# Side-chain swaps in a minibinder against a DUF835 protein

The target was a DUF835 domain-containing protein from unclassified Euryarchaeota. Its binding site spanned helices and loops, mixing many acidic side chains with arginines and hydrophobic patches.

Target sequence: MELLEGACYLVEEPKPQLSFRVYRELVRQGIPGMCITRVYPDLAREKFGLEDGRVLWLADTPADDVLRPTAIVNLSKAIEVFLEEHPQGGVVLLDGLEYLILRNGYDVVLQFIEHLSDLVVRGRGIVLIPLSPATLDRKEVARVERDLELADTDAWRAELDAREWSRRLGG

Starting 77-residue minibinder: SFKARYRASMRIARKALRDFKDPGVLAQLRGIQRDLRRVNREWRRARDAGDTAARARLEAEHEVVKGRLLDVIERNS

The predicted pose of the binder on its target:
């Protein structure tokens, strides 16, 4: 996968399947990973094959590996700290944008996205943000797209399929 | 290819956003980066639609936006 460094990618898909595939592929190549997800961490690891990398649960449960969905500042800081710890490149998967919108409101999350984009551009890391565009109106999707790099999902899927094919043939 | 040119322009913009500190310059660079992204999105839609004339116009627009990027960098370096 050839991705832009210091970029936040918007991955428009009905469910975050491609986003998890890309994340897993990058981590399998040895890139440090942090996955922030609505899915319970042990289940996320099983469902998406996440054997390496850190998984944080986006939930209200008080625990060490939990980020509260309403604590936007803490979420931004966790991503910043992770990317600073990996100056040669890290990958963050932020699964749950629609949930963040539900819990905080669209305008708060839009400001969070703008801040995150400015934060990420300073380094060599990558952030992946899946979004189901059917959950927002067209003007709302356009505002989210403004500060993010729109993923070429067909091209990404084709490359991942080719890599998996090569592994089956004895790669 | 257009993909390679877009990637090259975005790398220049990213580096400039890291190197310059003046808020006015940063605002210009962010606006240019948004324009580069918009042109790329529209180019991909034209590619998928088989619209050769739109692709040519968008490739030319990319060069104009890249010119703005380089001008901002030159004037402030």
């Amino acid at each position: 996968m050839e991705l832009l460094e210091g970029a936040c990618y918007l991955v428009e898909e009905p469910k975050p399947q491609l986003s998890f595939r890309v994340y897993r592929e990058l981590v399998r190549q040895g890139i440090p990973g942090m996955c922030i997800t609505r899915v319970y961490p042990d289940l996320a690891r099983e469902k998406f094959g996440l054997e390496d990398g850190r998984v944080l649960w986006l939930a209200d449960t008080p625990a060490d590996d939990v980020l509260r969905p309403t604590a936007i500042v803490n979420l931004s800081k966790a991503i910043e700290v992770f990317l600073e710890e990996h100056p040669q490149g890290g990958v963050v998967l932020l699964d749950g944008l629609e949930y963040l919108i539900l819990r905080n409101g669209y305008d708060v999350v839009l400001q969070f996205i703008e801040h995150l984009s400015d934060l990420v551009v300073r380094g060599r890391g990558i952030v992946l943000i899946p979004l189901s565009p059917a959950t927002l109106d067209r003007k709302e999707v356009a505002r989210v797209e403004r500060d993010l790099e729109l993923a070429d999902t067909d091209a990404w899927r084709a490359e991942l399929d080719a890599r998996e094919w090569s592994r089956r043939l004895g790669g | 290819s257009f993909k390679a040119r877009y990637r090259a322009s975005m790398r220049i913009a990213r580096k400039a956003l890291r190197d310059f500190k003046d808020p006015g310059v940063l605002a210009q660079l962010r606006g240019i980066q948004r324009d580069l992204r918009r042109v790329n999105r529209e180019w991909r839609r034209a590619r998928d639609a088989g619209d050769t004339a739109a692709r040519a116009r968008l490739e030319a627009e990319h060069e104009v936006v890249k010119g703005r990027l380089l001008d901002v960098i030159e004037r402030n370096s």

The binder's first helix lay against target Glu2, Leu4, Glu5, Val121 and Arg122, and its second followed the target from Glu145 to Asp152. Both reached target Glu149. Every structure and every change in binding described here was computed, not measured. Each mutant was made from and compared with the reference, the best design up to that point.

## Arg34Ala

By the model's reckoning, the Arg34Ala mutant bound about as well as the starting design, which remained the reference. On the binder's second helix, Arg34 had formed a salt bridge with target Asp147 while pressing against the like-charged target Arg146. Alanine only grazed that arginine, and binder Arg18 lost a hydrogen bond to the backbone of target Arg122. Removing attraction and repulsion together may have roughly balanced out.

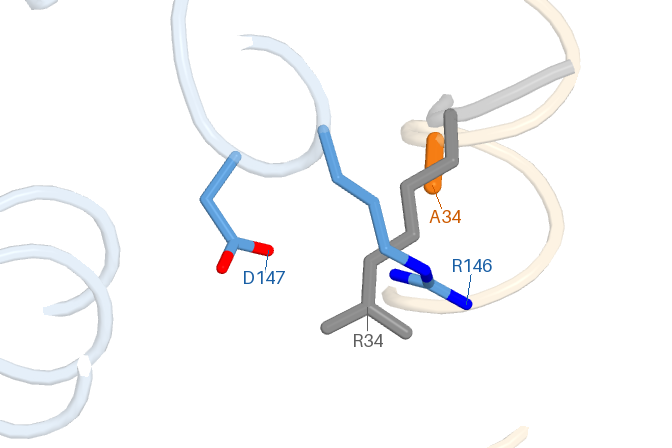
Arg34Ala beside target Arg146 and Asp147, with the old side chain gray, the new one orange and target residues blue. These views use one predicted model apiece and draw its polar contacts as dashes; the description keeps to bonds found in a majority of the models.

## Arg44Lys

Arg44Lys yielded a looser predicted binder and was set aside. Further along the second helix, Arg44 had rested on target Leu150 and Asp152, hydrogen-bonding to the leucine's backbone and pairing with the aspartate. The lysine mutant could not be placed reliably, so positive charge alone was apparently no substitute for those contacts.

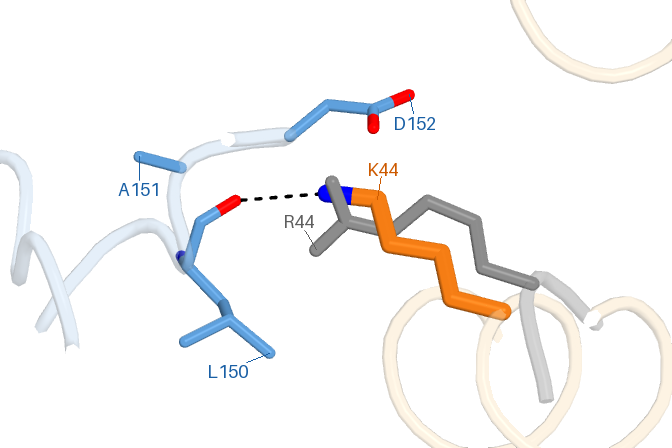
Arg44Lys with target Leu150, Ala151 and Asp152.

## Arg14Ile

The modeled complex suggested that Arg14Ile tightened binding, and this mutant became the reference. The first-helix arginine had touched target Glu5 and Val121, with a salt bridge to the glutamate and a hydrogen bond to the backbone of target Gly123. Isoleucine gave up the polar contacts and settled against target Gly6 and Val121, a surface that probably suited a compact hydrophobic group.

Nearby, binder Arg7 traded its backbone hydrogen bond with target Glu2 for a salt bridge, and binder Arg18 moved its hydrogen bond from the backbone of target Arg122 to that of Gly123.

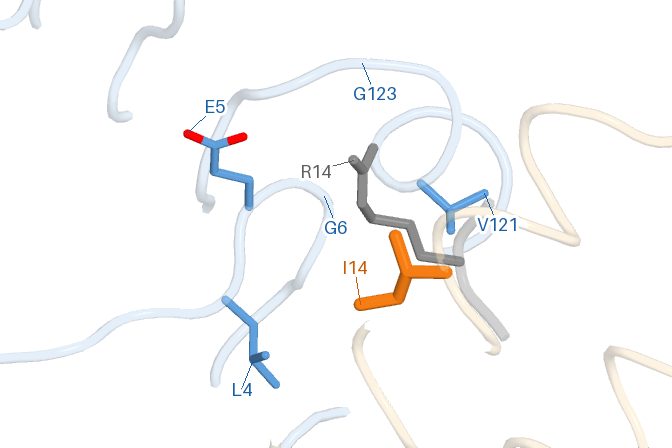
Arg14Ile among target Leu4, Glu5, Gly6, Val121 and Gly123.

## Arg37Tyr

The computed binding call for Arg37Tyr was a large loss. In the reference, this second-helix arginine hydrogen-bonded to the backbone of target Asp147, leaned on Leu148 and formed a salt bridge with Glu149. Tyrosine gave no trustworthy complex. Its rigid, neutral ring could not supply the charge pairing and may have fitted poorly too.

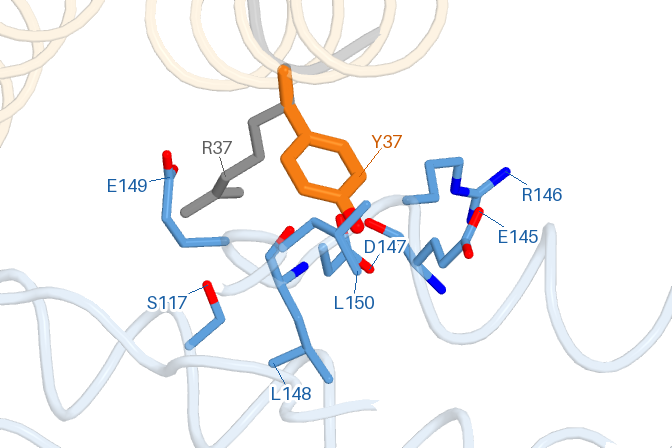
Arg37Tyr laid onto the earlier design's pose, with target Ser117 and Glu145 through Leu150.

## Arg37Val

I'd call Arg37Val a predicted loser against the reference. The binder adopted a different pose, in which valine only brushed target Val121 and Arg122 in place of the arginine's contacts with target Asp147 through Glu149. That shift suggested the arginine had helped to position the binder.

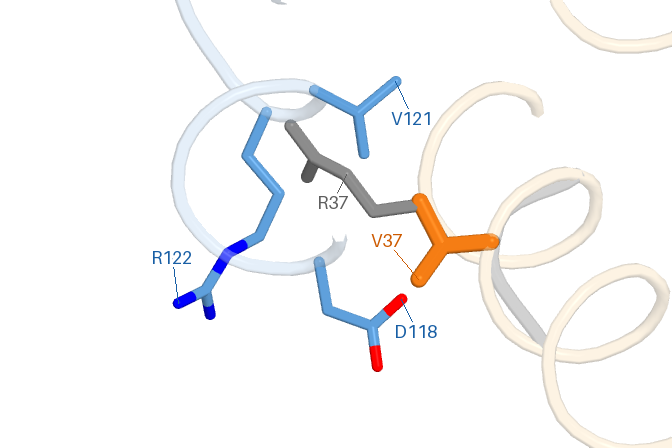
Arg37Val with the old binder laid onto the new pose, beside target Asp118, Val121 and Arg122.

## Tyr6Phe

The predicted outcome of Tyr6Phe was a large loss of binding. On the binder's first helix, Tyr6 had lain against target Glu149 and hydrogen-bonded to it. With phenylalanine, the binder's placement became uncertain. Since the swap removed only the hydroxyl, that hydrogen bond was the likely missing piece.

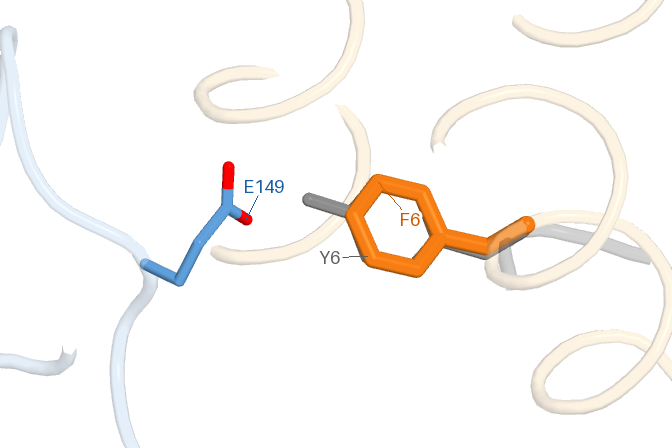
Tyr6Phe beside target Glu149.

## Asn40Glu

The model rated the Asn40Glu mutant a weaker binder than the reference. The second-helix asparagine had made only glancing contact with target Glu149, and glutamate found no lasting partner. Binder Tyr6 lost its packing against that target residue, binder Met10 came into contact with it, and binder Arg37 gained contacts with target Arg146 and Asp147. A new negative charge near an acidic loop plausibly disturbed the local arrangement.

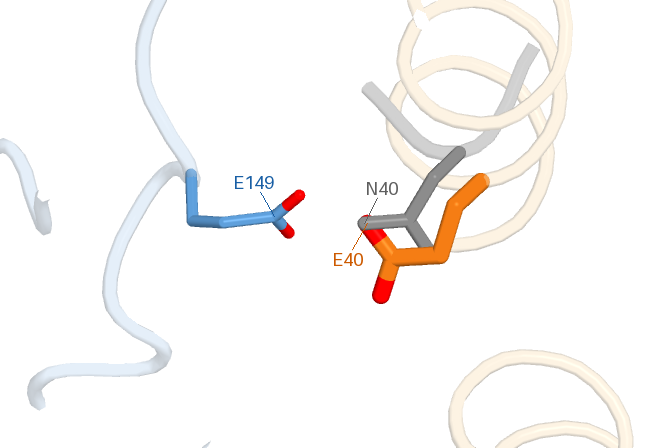
Asn40Glu near target Glu149.

## Tyr6Ser

Applied to the reference, Tyr6Ser gave a looser binder in the prediction. Serine kept neither the tyrosine's hydrogen bond nor its packing with target Glu149. Binder Met10 and Ile14 picked up contacts, but binder Leu17 came off target Val121 and binder Arg30 stopped packing against target Asp118. Serine's hydroxyl presumably lacked the reach. The contacts did not explain why phenylalanine had fared worse still.

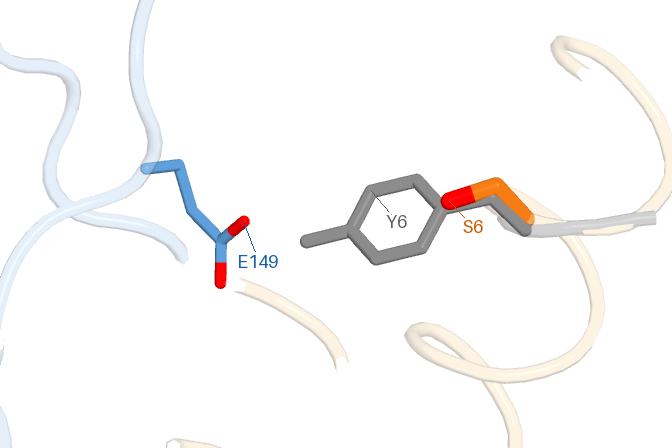
Tyr6Ser beside target Glu149.

## Leu26Lys

Modeling suggested that Leu26Lys greatly loosened binding. This second-helix leucine had no persistent contact with the target, yet the lysine mutant had no well-defined docking position. Repulsion from target Arg122 was conceivable, but no direct contact accounted for the loss.

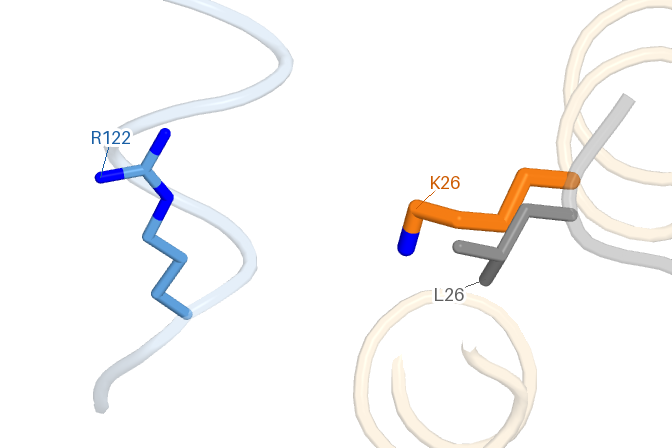
Leu26Lys with target Arg122.

## Leu26Glu

The model's binding call for Leu26Glu was a loss. Like leucine, glutamate held no steady contact with the target. Further along the helix, binder Arg34 and Arg41 lost their salt bridges to target Asp147 and Glu145, respectively, and binder Arg37 left target Leu148. With both charges disfavored, simple repulsion seemed insufficient, and the leucine may instead have supported the binder's own fold.

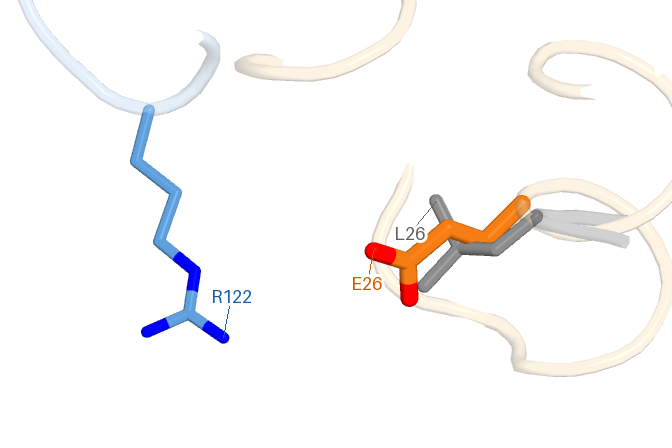
Leu26Glu with target Arg122.

## Met10Ala

I'd call Met10Ala a winner for predicted binding, and it joined Arg14Ile in the reference. The first-helix methionine had rested on target Leu4. Alanine scarcely reached that leucine, but binder Ile14 now packed against it. Trimming the side chain may have let the helix seat more comfortably.

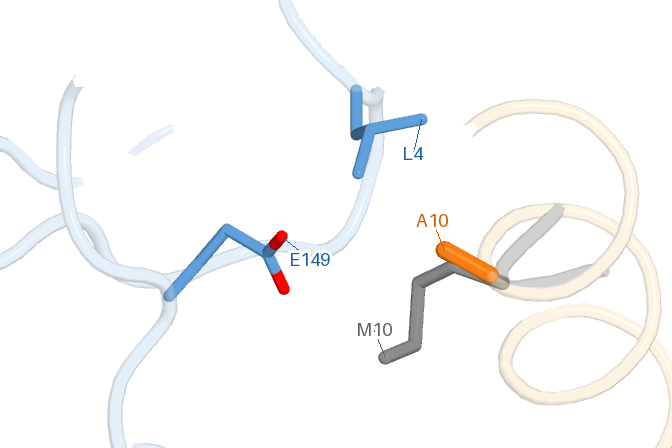
Met10Ala with target Leu4 and Glu149.

## Arg37Ala

The computed outcome of Arg37Ala was a large loss against the new reference. Alanine removed the side chain that had engaged target Asp147, Leu148 and Glu149, and no convincing complex emerged. With aromatic, branched and small replacements all disfavored, the likeliest common cause was loss of the arginine's charge and hydrogen bonding.

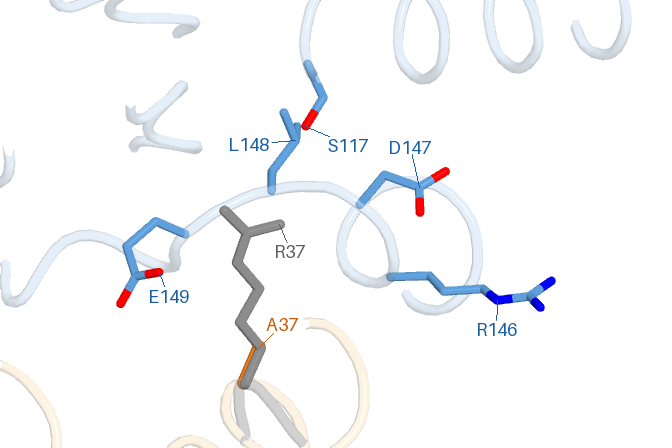
Arg37Ala laid onto the earlier design's pose, with target Ser117 and Arg146 through Glu149.

## Arg44Leu

By the model's reckoning, the Arg44Leu mutant was a far stronger binder, and it became the reference. The arginine had hydrogen-bonded to the backbone of target Leu150 and Ala151 and lain against Leu150 and Asp152. Leucine kept only the packing with the aspartate.

Around it, salt bridges formed from binder Arg45 to target Glu12 and from binder Arg47 to target Asp152. Binder Ala10 also replaced binder Arg11 and Ile14 against target Leu4. Shorter and uncharged, leucine may have eased crowding among the binder's positive side chains, which lysine would not have done.

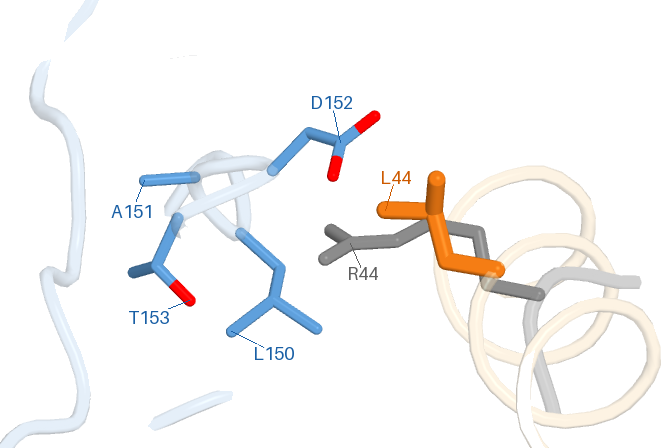
Arg44Leu with target Leu150, Ala151, Asp152 and Thr153.

## Arg18His

Arg18His yielded a binder predicted to be about equal to the reference, and was not kept. The first-helix arginine had touched target Arg122 and hydrogen-bonded to the backbone of target Val121 and Gly123. Histidine instead nestled against target Val121, Arg122 and Arg124, while binder Ile14 and Leu17 left that valine and Ile14 regained target Leu4. The new packing apparently offset what was lost.

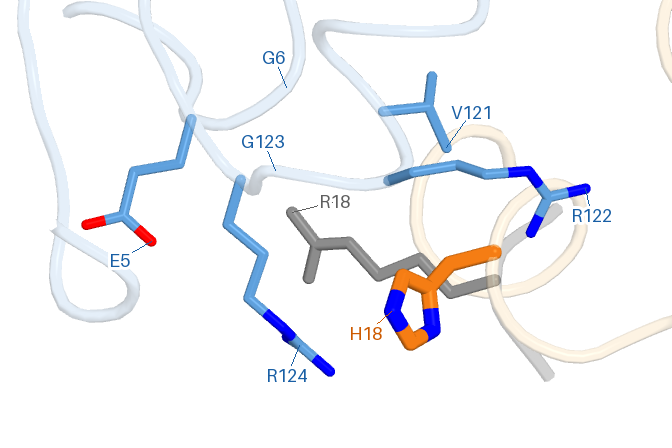
Arg18His with target Glu5, Gly6 and Val121 through Arg124.

## Arg7Asn

The modeled complex suggested that Arg7Asn left binding essentially unchanged, so the reference stood. Early in the first helix, the arginine had held target Glu2 through packing, a salt bridge and a backbone hydrogen bond. Asparagine lay against target Leu4 instead. Binder Arg11 took over the salt bridge and also touched that leucine, which probably compensated.

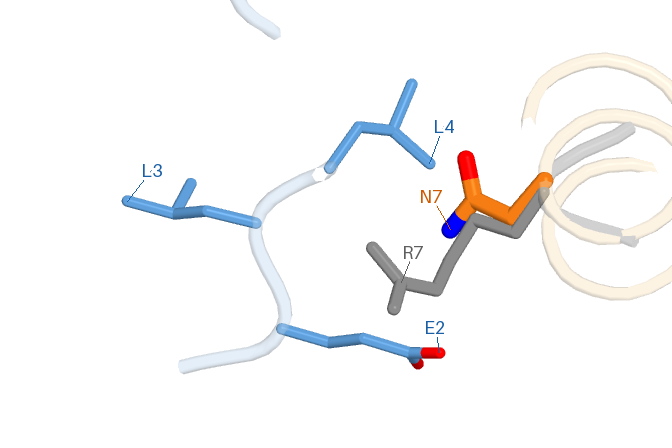
Arg7Asn beside target Glu2, Leu3 and Leu4.

## Arg7Met

The predicted binding call for Arg7Met was no real change, and the reference kept its arginine. Methionine gave up the polar bonds to target Glu2 but stretched along Glu2, Leu3 and Leu4. Binder Arg11 again paired with the glutamate, suggesting that either arginine could fill that role.

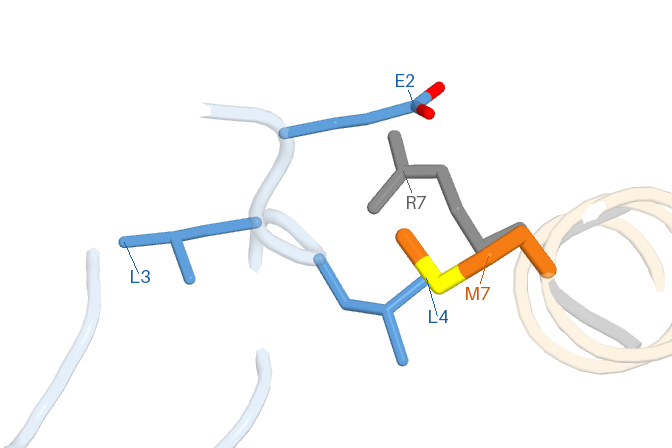
Arg7Met beside target Glu2, Leu3 and Leu4.

## Arg14Ile + Met10Ala + Arg44Leu

The best design carried Arg14Ile + Met10Ala + Arg44Leu. It was predicted to bind far better than the start, with a confidently modeled interface.

Final sequence: SFKARYRASARIAIKALRDFKDPGVLAQLRGIQRDLRRVNREWLRARDAGDTAARARLEAEHEVVKGRLLDVIERNS

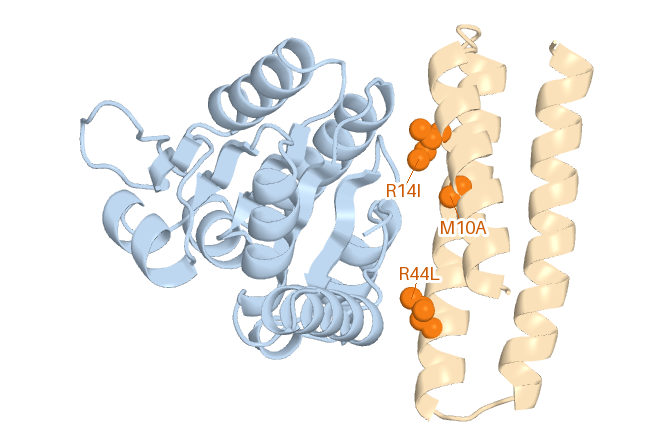
The whole final complex, with the target pale blue, the binder pale orange and the side chains changed by Arg14Ile + Met10Ala + Arg44Leu as orange spheres.

## What this target wanted from a binder

The predictions favored an interface anchored on target Glu149 by the hydroxyl-bearing ring of binder Tyr6 and the long, charged side chain of binder Arg37. Binder Lys3, Arg30, Arg41, Arg45 and Arg47 formed salt bridges with other acidic target residues, though none was tested by a swap.

Elsewhere on the binder, they favored smaller nonpolar side chains: isoleucine at 14 against target Gly6 and Val121, alanine at 10 against target Leu4, and leucine at 44 beside target Asp152. Binder positions 7, 18 and 34 tolerated the swaps tried. The changes to avoid, by these predictions, were replacing binder Tyr6 or Arg37, placing glutamate at 40 or lysine at 44, and putting either charge at 26, even though the leucine there made no steady contact with the target.